The target is 5-hydroxyisourate hydrolase from Alphaproteobacteria, an enzyme of uric acid breakdown. The site considered here is a patch where β-strands lie beside a short helical stretch and its flanking loops.

Target sequence: MSGRLTTHVLDTSIGFPAEGIRIALYSMENSDKNFIKELTTNSDGRTDQNLLNSEEFFFGHFELNFHVGEYLKSNINNFPNLQGLLYDVIPIKFTIFSDRNYHIPLLLSPFGYSTYLGS

The binder is a nanobody of 124 residues, numbered sequentially along the chain and not by an antibody convention.

Starting sequence: QVQLQESGGGLVQPGGSLRLSCAASGRTNIIGTVGWFRQAPGKGREFVASIRGPKGRTDYTDSVKGRFTISRDNAKNTMYLQMNNLKPEDTATYYCARSDTVERLRNAEDYLHWGQGTQVTVSS

Predicted structure:
Amino acid sequence: MSGRLTTHVLDTSIGFPAEGIRIALYSMENSDKNFIKELTTNSDGRTDQNLLNSEEFFFGHFELNFHVGEYLKSNINNFPNLQGLLYDVIPIKFTIFSDRNYHIPLLLSPFGYSTYLGS
Amino acid sequence: QVQLQESGGGLVQPGGSLRLSCAASGRTNIIGTVGWFRQAPGKGREFVASIRGPKGRTDYTDSVKGRFTISRDNAKNTMYLQMNNLKPEDTATYYCARSDTVERLRNAEDYLHWGQGTQVTVSS
Repeated sequence: MSGRLTTHVLDTSIGFPAEGIRIALYSMENSDKNFIKELTTNSDGRTDQNLLNSEEFFFGHFELNFHVGEYLKSNINNFPNLQGLLYDVIPIKFTIFSDRNYHIPLLLSPFGYSTYLGS
Repeated sequence: QVQLQESGGGLVQPGGSLRLSCAASGRTNIIGTVGWFRQAPGKGREFVASIRGPKGRTDYTDSVKGRFTISRDNAKNTMYLQMNNLKPEDTATYYCARSDTVERLRNAEDYLHWGQGTQVTVSS
């Protein structure tokens, strides 16, 4: 197959990429979570490797776990009135069902997040 | 930490069969390249077989093609080597090894995690 899976994390509270986010990828089968890989976002908020390259790419149900808690905690000085963290791990379940590139970014703030199929 | 444990070795007559198992503990990439190597006394570790990728592509050294079959069971996090029509020259310590990539890997130095080995002895 020629498709790939990629991501990008943008910190919408400051308008910059979020560096240091651990992102774990699982395939889902009959409610079982099967680990594939874990990558960490770089200074551009991207991963240095694809989550799935073309040789790894397959159809199925997947989950991305964005480990945002440590990132949000380490940047707490940007939110001096916060006493706790709303998010620790953000799970995104999705399906790969066609041989194309999948880009699934996370728009992240301390108070909300969004995800979508990008380009 | 990934840990690998081989089992299923033993003594068998020529023409016999054995099935080796390699159970993994820890977080392992279920589509990553995993393989078997063997080491006879006085020799280096020799590539035997590997399985990789989501389609389970296999690779075998020539001397075992048609006799050995590698497989995996992702639910049990276990890899297998079915060895049929065993010959005295198959006598060795067999090691399982695991990589975190999906590349075709025949060199032992490309594998990150190793088991402790299981002895296979084929004698008449």

The target's strands supply Tyr26, Asn34, Phe35, Ile36 and Glu38, while its helix supplies Glu55 and Glu56, followed by Phe57 and Phe58 in a loop. In the starting nanobody, CDR1 covers the strands. Its Arg27 hydrogen-bonds to target Tyr26, lies against Phe35 and forms a salt bridge with Glu38. Binder Asn29 rests on target Ile36 and hydrogen-bonds to its backbone, and binder Ile30 touches target Asn34 while pairing backbone to backbone with Phe35. Binder Ile31 reaches across target Ile36, Glu56 and Phe58. Pro54 of CDR2 meets target Glu56 and Phe58, and Val102 of CDR3 meets target Glu55 and Glu56.

Each trial mutates the best design so far, called the incumbent, and is compared with it. However plausible they look, the structures and binding effects that follow are computed predictions, not measurements.

Trial 1, Thr28Ile/Ile31Leu/Thr33Ala/Val102Thr, scores far below the incumbent. Two of the mutated residues, Ile31 and Val102, lie against the target's helix, whereas Thr28 only grazes target Phe35 and Thr33 has no lasting contact. The variant cannot be placed reliably on the target, so there are no new contacts to inspect, and the loss cannot be assigned to any one mutation.

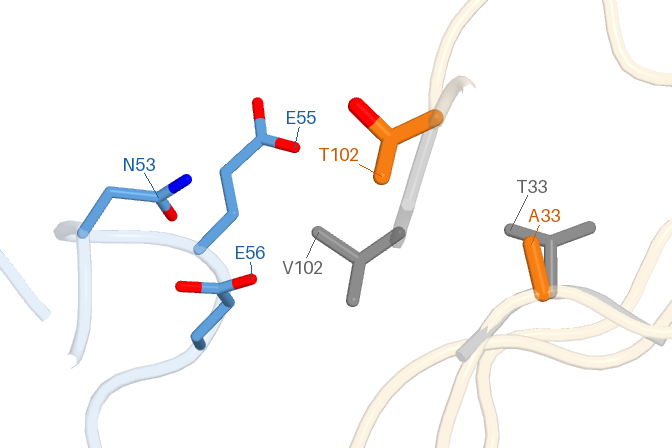
Val102Thr and Thr33Ala, overlaid on the earlier pose near target Asn53, Glu55 and Glu56, with old side chains in gray, new ones in orange and target residues in blue. Here and below, any dashes link polar atoms that lie close in one sampled model; the description keeps to bonds found in a majority of the models.

Trial 2, Arg27Ser/Thr28Val/Ile30Val/Val102Trp, is expected to be a much weaker binder. Again no dependable binding geometry emerges. Serine lacks the reach and charge with which Arg27 engages target Glu38, and tryptophan puts a large ring where a small valine meets the helix. Either could be costly, but the trial does not separate them from the changes at binder positions 28 and 30.

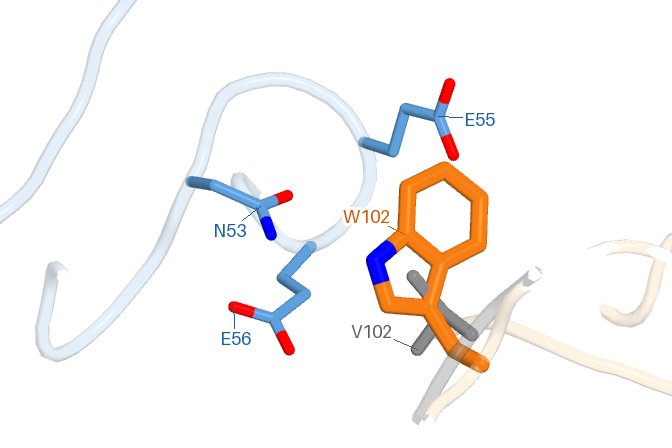
Val102Trp, overlaid on the earlier pose, with target Asn53, Glu55 and Glu56.

In trial 3, Asn29Ser, computed binding goes up. Serine does what asparagine does in this CDR1 position, resting on target Ile36 and hydrogen-bonding to its backbone. Nearby, binder Ile31 loses its contact with target Phe58. The shorter polar side chain may fit more easily against the strand, although the contacts alone do not explain the gain. The Ser29 design becomes the incumbent.

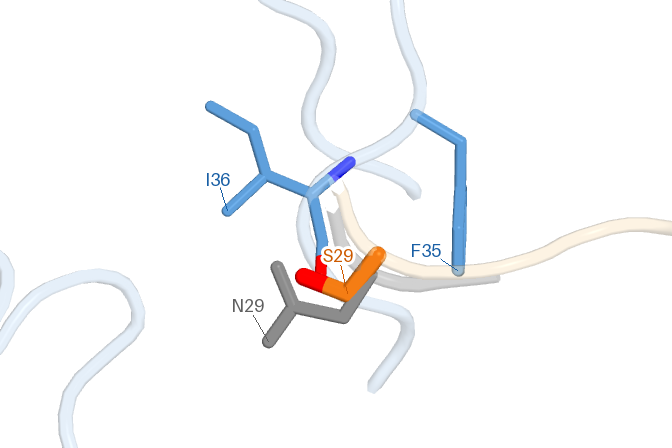
Asn29Ser beside target Phe35 and Ile36.

Trial 4, Val102Thr, brings a large predicted gain. In the incumbent, this CDR3 valine simply lies against target Glu56; threonine keeps that contact and adds a hydrogen bond to the same residue. The two side chains have nearly the same branched shape, but threonine replaces a methyl with a hydroxyl, which probably gives the acidic residue a polar partner without disturbing the fit. The same mutation is part of trial 1, showing how a combination can conceal a useful change. Thr102 is carried forward with Ser29.

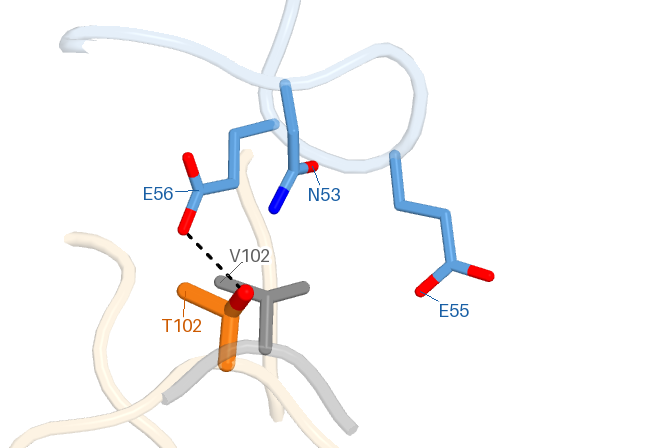
Val102Thr with target Asn53, Glu55 and Glu56.

Trial 5, Thr28Val/Ser29Asn/Gly56Asn/Leu105Ile, is predicted to be very harmful. Little changes at the mutated positions: binder residue 28 still grazes target Phe35, residue 29 still bonds to the Ile36 backbone, and residues 56 and 105 make no steady contact. Elsewhere, binder Ile31 regains target Phe58, but Ile30 loses Ile36 and Thr102 loses its hydrogen bond to Glu56. The variant thus reverses trial 3 and forfeits the bond gained in trial 4, which together may account for the drop.

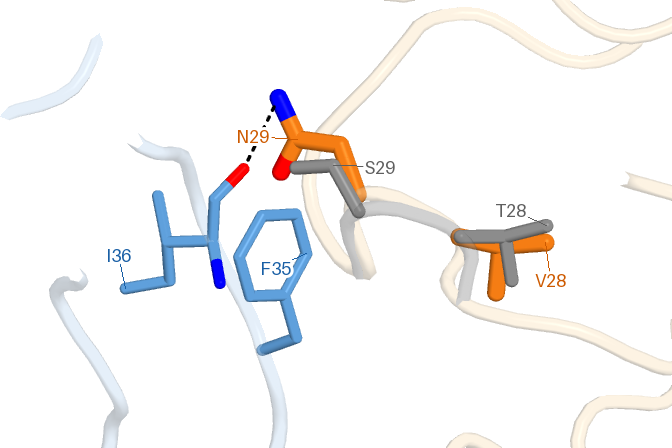
Ser29Asn and Thr28Val beside target Phe35 and Ile36.

With Pro54Leu in trial 6, computed binding goes down sharply. The CDR2 proline touches both Glu56 and Phe58 of the target, whereas leucine retains only Phe58. Proline's compact ring also restrains the backbone, so the larger, more flexible leucine may sacrifice loop shape as well as a contact.

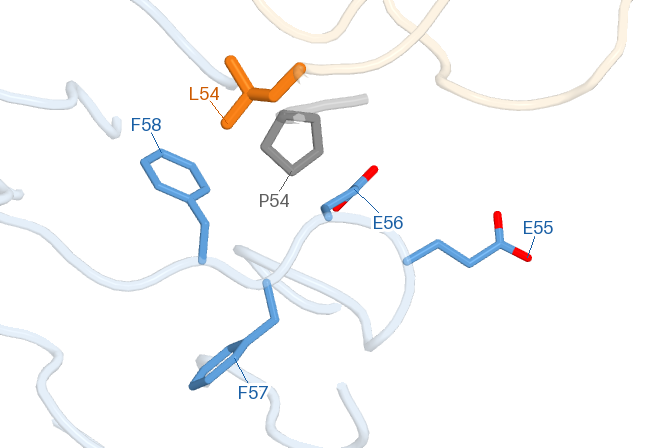
Pro54Leu with target Glu55, Glu56, Phe57 and Phe58.

Trial 7, Arg27Leu/Ser29Ile/Ile30Thr/Pro54Phe, gives a large predicted loss. The variant's position on the target is uncertain, but its chemistry suggests several causes. Leucine cannot form the salt bridge to target Glu38, isoleucine puts nonpolar bulk beside the Ile36 backbone, and threonine offers less hydrophobic surface to Asn34 and Ile36. The CDR2 proline is also gone, and these effects cannot be disentangled.

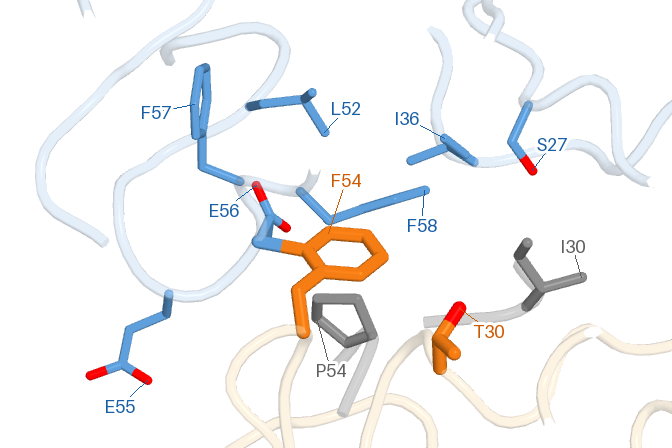
Pro54Phe and Ile30Thr with target residues including Ile36, Glu56 and Phe58.

Trial 8, Ile30Ser/Ile31Phe/Arg57Ile/Thr102Asn, scores far below the incumbent, and no trustworthy complex is predicted. Both CDR1 isoleucines lie against target Ile36 in the incumbent, so shrinking one and enlarging the other may spoil a close fit. The threonine that bonds to target Glu56 is replaced as well, while binder Arg57 has no steady contact to lose.

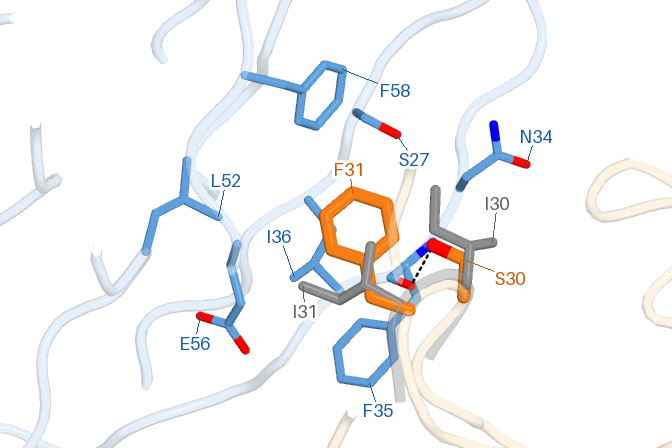
Ile31Phe and Ile30Ser with target residues including Asn34, Phe35, Ile36, Glu56 and Phe58.

Trial 9 makes the single mutation Arg27Asp, and the result is expected to be a far weaker binder. Arginine lies along target Phe35 and pairs its positive charge with Glu38; with aspartate, the nanobody has no well-defined placement. The likely reason is that a short, negative side chain both gives up those interactions and brings like charges together. Here position 27 is isolated, and changing it is enough for a large loss.

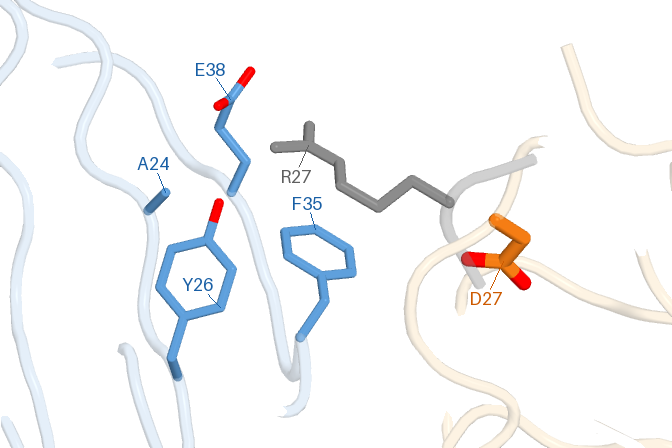
Arg27Asp, overlaid on the earlier pose, with target Ala24, Tyr26, Phe35 and Glu38.

Trial 10, Thr102Asn, is predicted to be strongly harmful. Asparagine still touches target Glu56, but its hydrogen bond goes to the backbone of Glu55 instead. Valine has threonine's shape without its hydroxyl, asparagine is polar without that shape, and both score far below it. This position therefore appears to need a hydrogen bond directed specifically at Glu56.

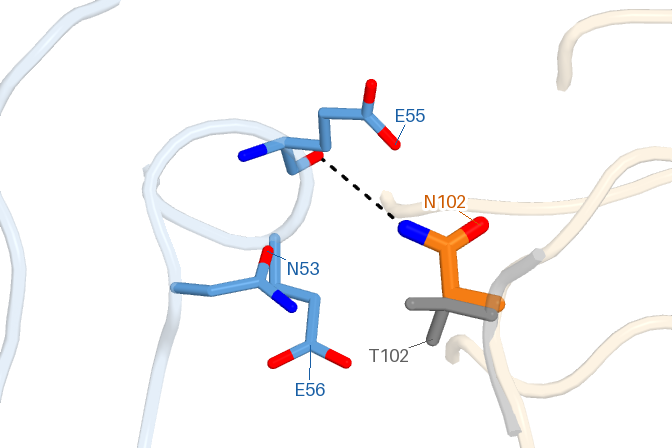
Thr102Asn with target Asn53, Glu55 and Glu56.

Trial 11, Gly32Ala/Lys55Arg/Arg57Thr/Glu103Lys, scores above the incumbent. In CDR2, Lys55 has no steady contact, but the arginine replacing it hydrogen-bonds to the backbone of target Glu55 and Phe57. Arginine's broad guanidinium group carries several donors and is well suited to bridging backbone carbonyls. Binder positions 32, 57 and 103 make no lasting contact before or after. Arg55 is thus the most visible explanation, though it is not tested alone and the others could act through loop shape or charge. All four mutations enter the incumbent.

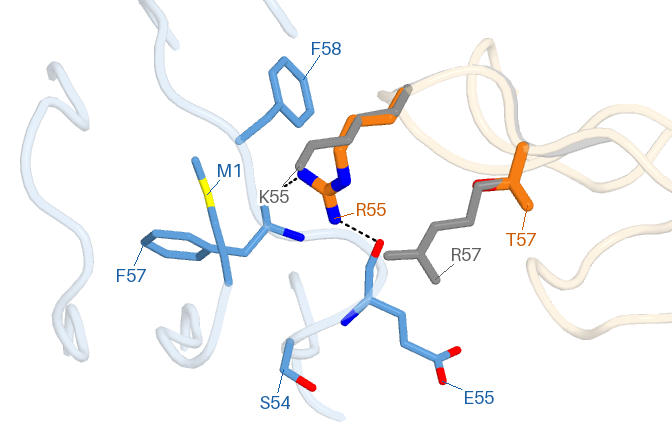
Lys55Arg and Arg57Thr with target Met1, Ser54, Glu55, Phe57 and Phe58.

In trial 12, Ser29Gly, computed binding goes down steeply. The incumbent's serine nestles against target Phe35 and Ile36 and bonds to the Ile36 backbone, whereas the glycine variant cannot be positioned with confidence. Removing the side chain probably costs packing and loosens CDR1. Although serine scores above the larger asparagine, smaller is evidently not always better.

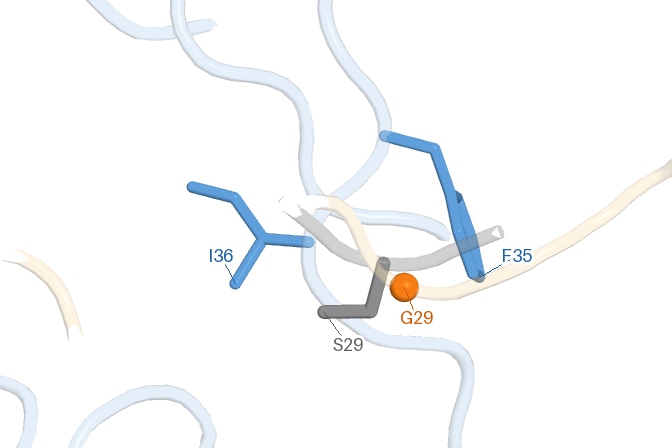
Ser29Gly, overlaid on the earlier pose, beside target Phe35 and Ile36.

Trial 13, Arg27Met/Ser29Phe/Ile30Leu/Pro54Tyr, produces a large predicted loss and leaves the binding geometry unresolved. Methionine cannot reproduce arginine's salt bridge to target Glu38 and is a poor substitute in its hydrogen bond to Tyr26. Aromatic rings replace two compact interface residues, and leucine alters the branching next to target Asn34 and Ile36. Lost polar contacts and crowding are both plausible, but no single cause is established.

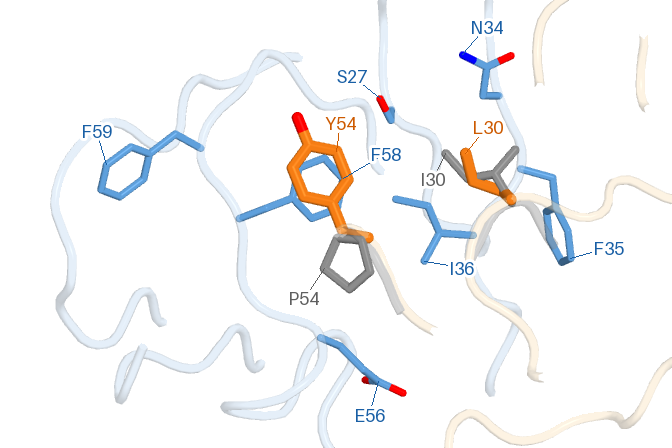
Pro54Tyr and Ile30Leu, overlaid on the earlier pose, with target residues including Asn34, Phe35, Ile36, Glu56 and Phe58.

Trial 14 applies Pro54Leu to the incumbent that now carries Arg55, and the variant scores far below it. As in trial 6, leucine keeps target Phe58 and loses Glu56. This time the neighbouring binder Arg55 also loses its hydrogen bonds to the backbone of target Glu55 and Phe57, supporting the idea that proline holds this part of CDR2 in position.

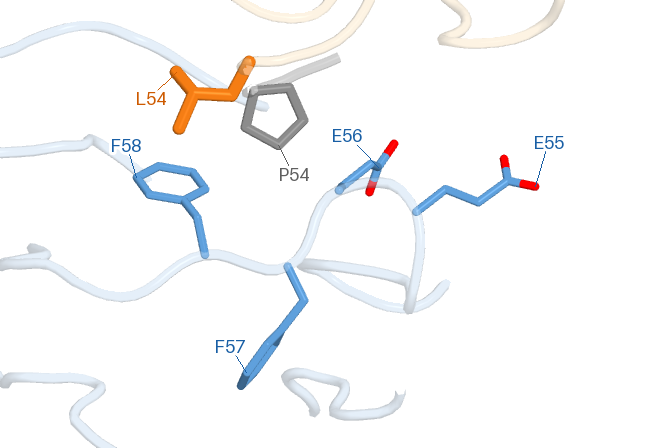
Pro54Leu beside target Glu55, Glu56, Phe57 and Phe58.

Trial 15, Thr28Trp, is expected to be a weaker binder. Threonine only brushes target Phe35, and the much larger tryptophan does no more. The added bulk buys no new interaction, but the contacts do not explain why the variant does worse. Thr28 stays.

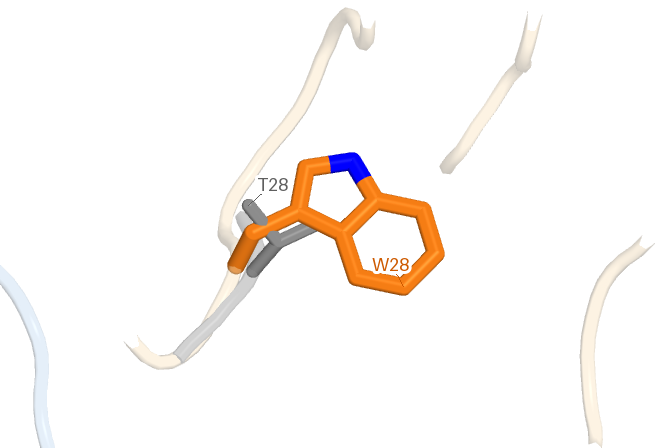
Thr28Trp, with no target residue near enough to be drawn.

The best design overall is the incumbent from trial 11, Asn29Ser/Gly32Ala/Lys55Arg/Arg57Thr/Val102Thr/Glu103Lys relative to the start. It scores far above the starting nanobody, and its interface is predicted with confidence.

Final sequence: QVQLQESGGGLVQPGGSLRLSCAASGRTSIIATVGWFRQAPGKGREFVASIRGPRGTTDYTDSVKGRFTISRDNAKNTMYLQMNNLKPEDTATYYCARSDTTKRLRNAEDYLHWGQGTQVTVSS

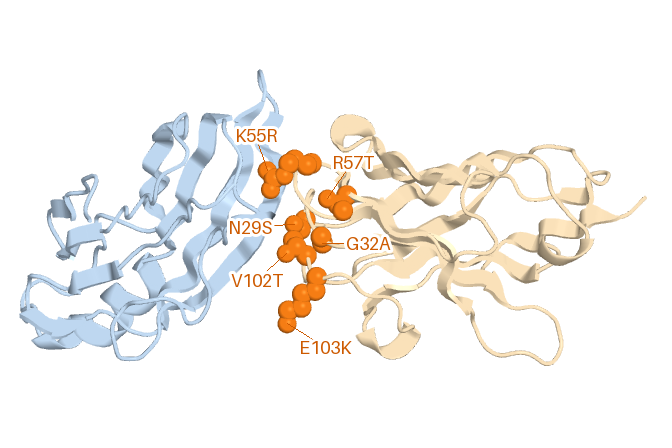
The final complex, with the target in pale blue, the binder in pale orange and the side chains that differ from the start as orange spheres.

Along the target's strands, the predictions favor a long, positive side chain at binder position 27, where arginine engages Tyr26, Phe35 and Glu38, and a small polar one at 29, where serine fits against Phe35 and Ile36. Binder Ile30 and Ile31 supply packing around target Ile36, with Ile30 also pairing with the Phe35 backbone, although neither is tested alone. At the helix and its adjoining loop, the predictions favor binder Pro54 against target Glu56 and Phe58, and Thr102 as a compact hydrogen-bond partner for Glu56. Binder Arg55, reaching the backbone of target Glu55 and Phe57, probably helps too.

They disfavor a negative charge at binder position 27, glycine or asparagine at 29, leucine in place of the proline at 54, valine or asparagine at 102, and tryptophan at the marginal position 28. No variant that introduces an aromatic ring improves on its incumbent. In these models, the target favors modest substitutions that preserve the existing fit and add well-placed hydrogen bonds.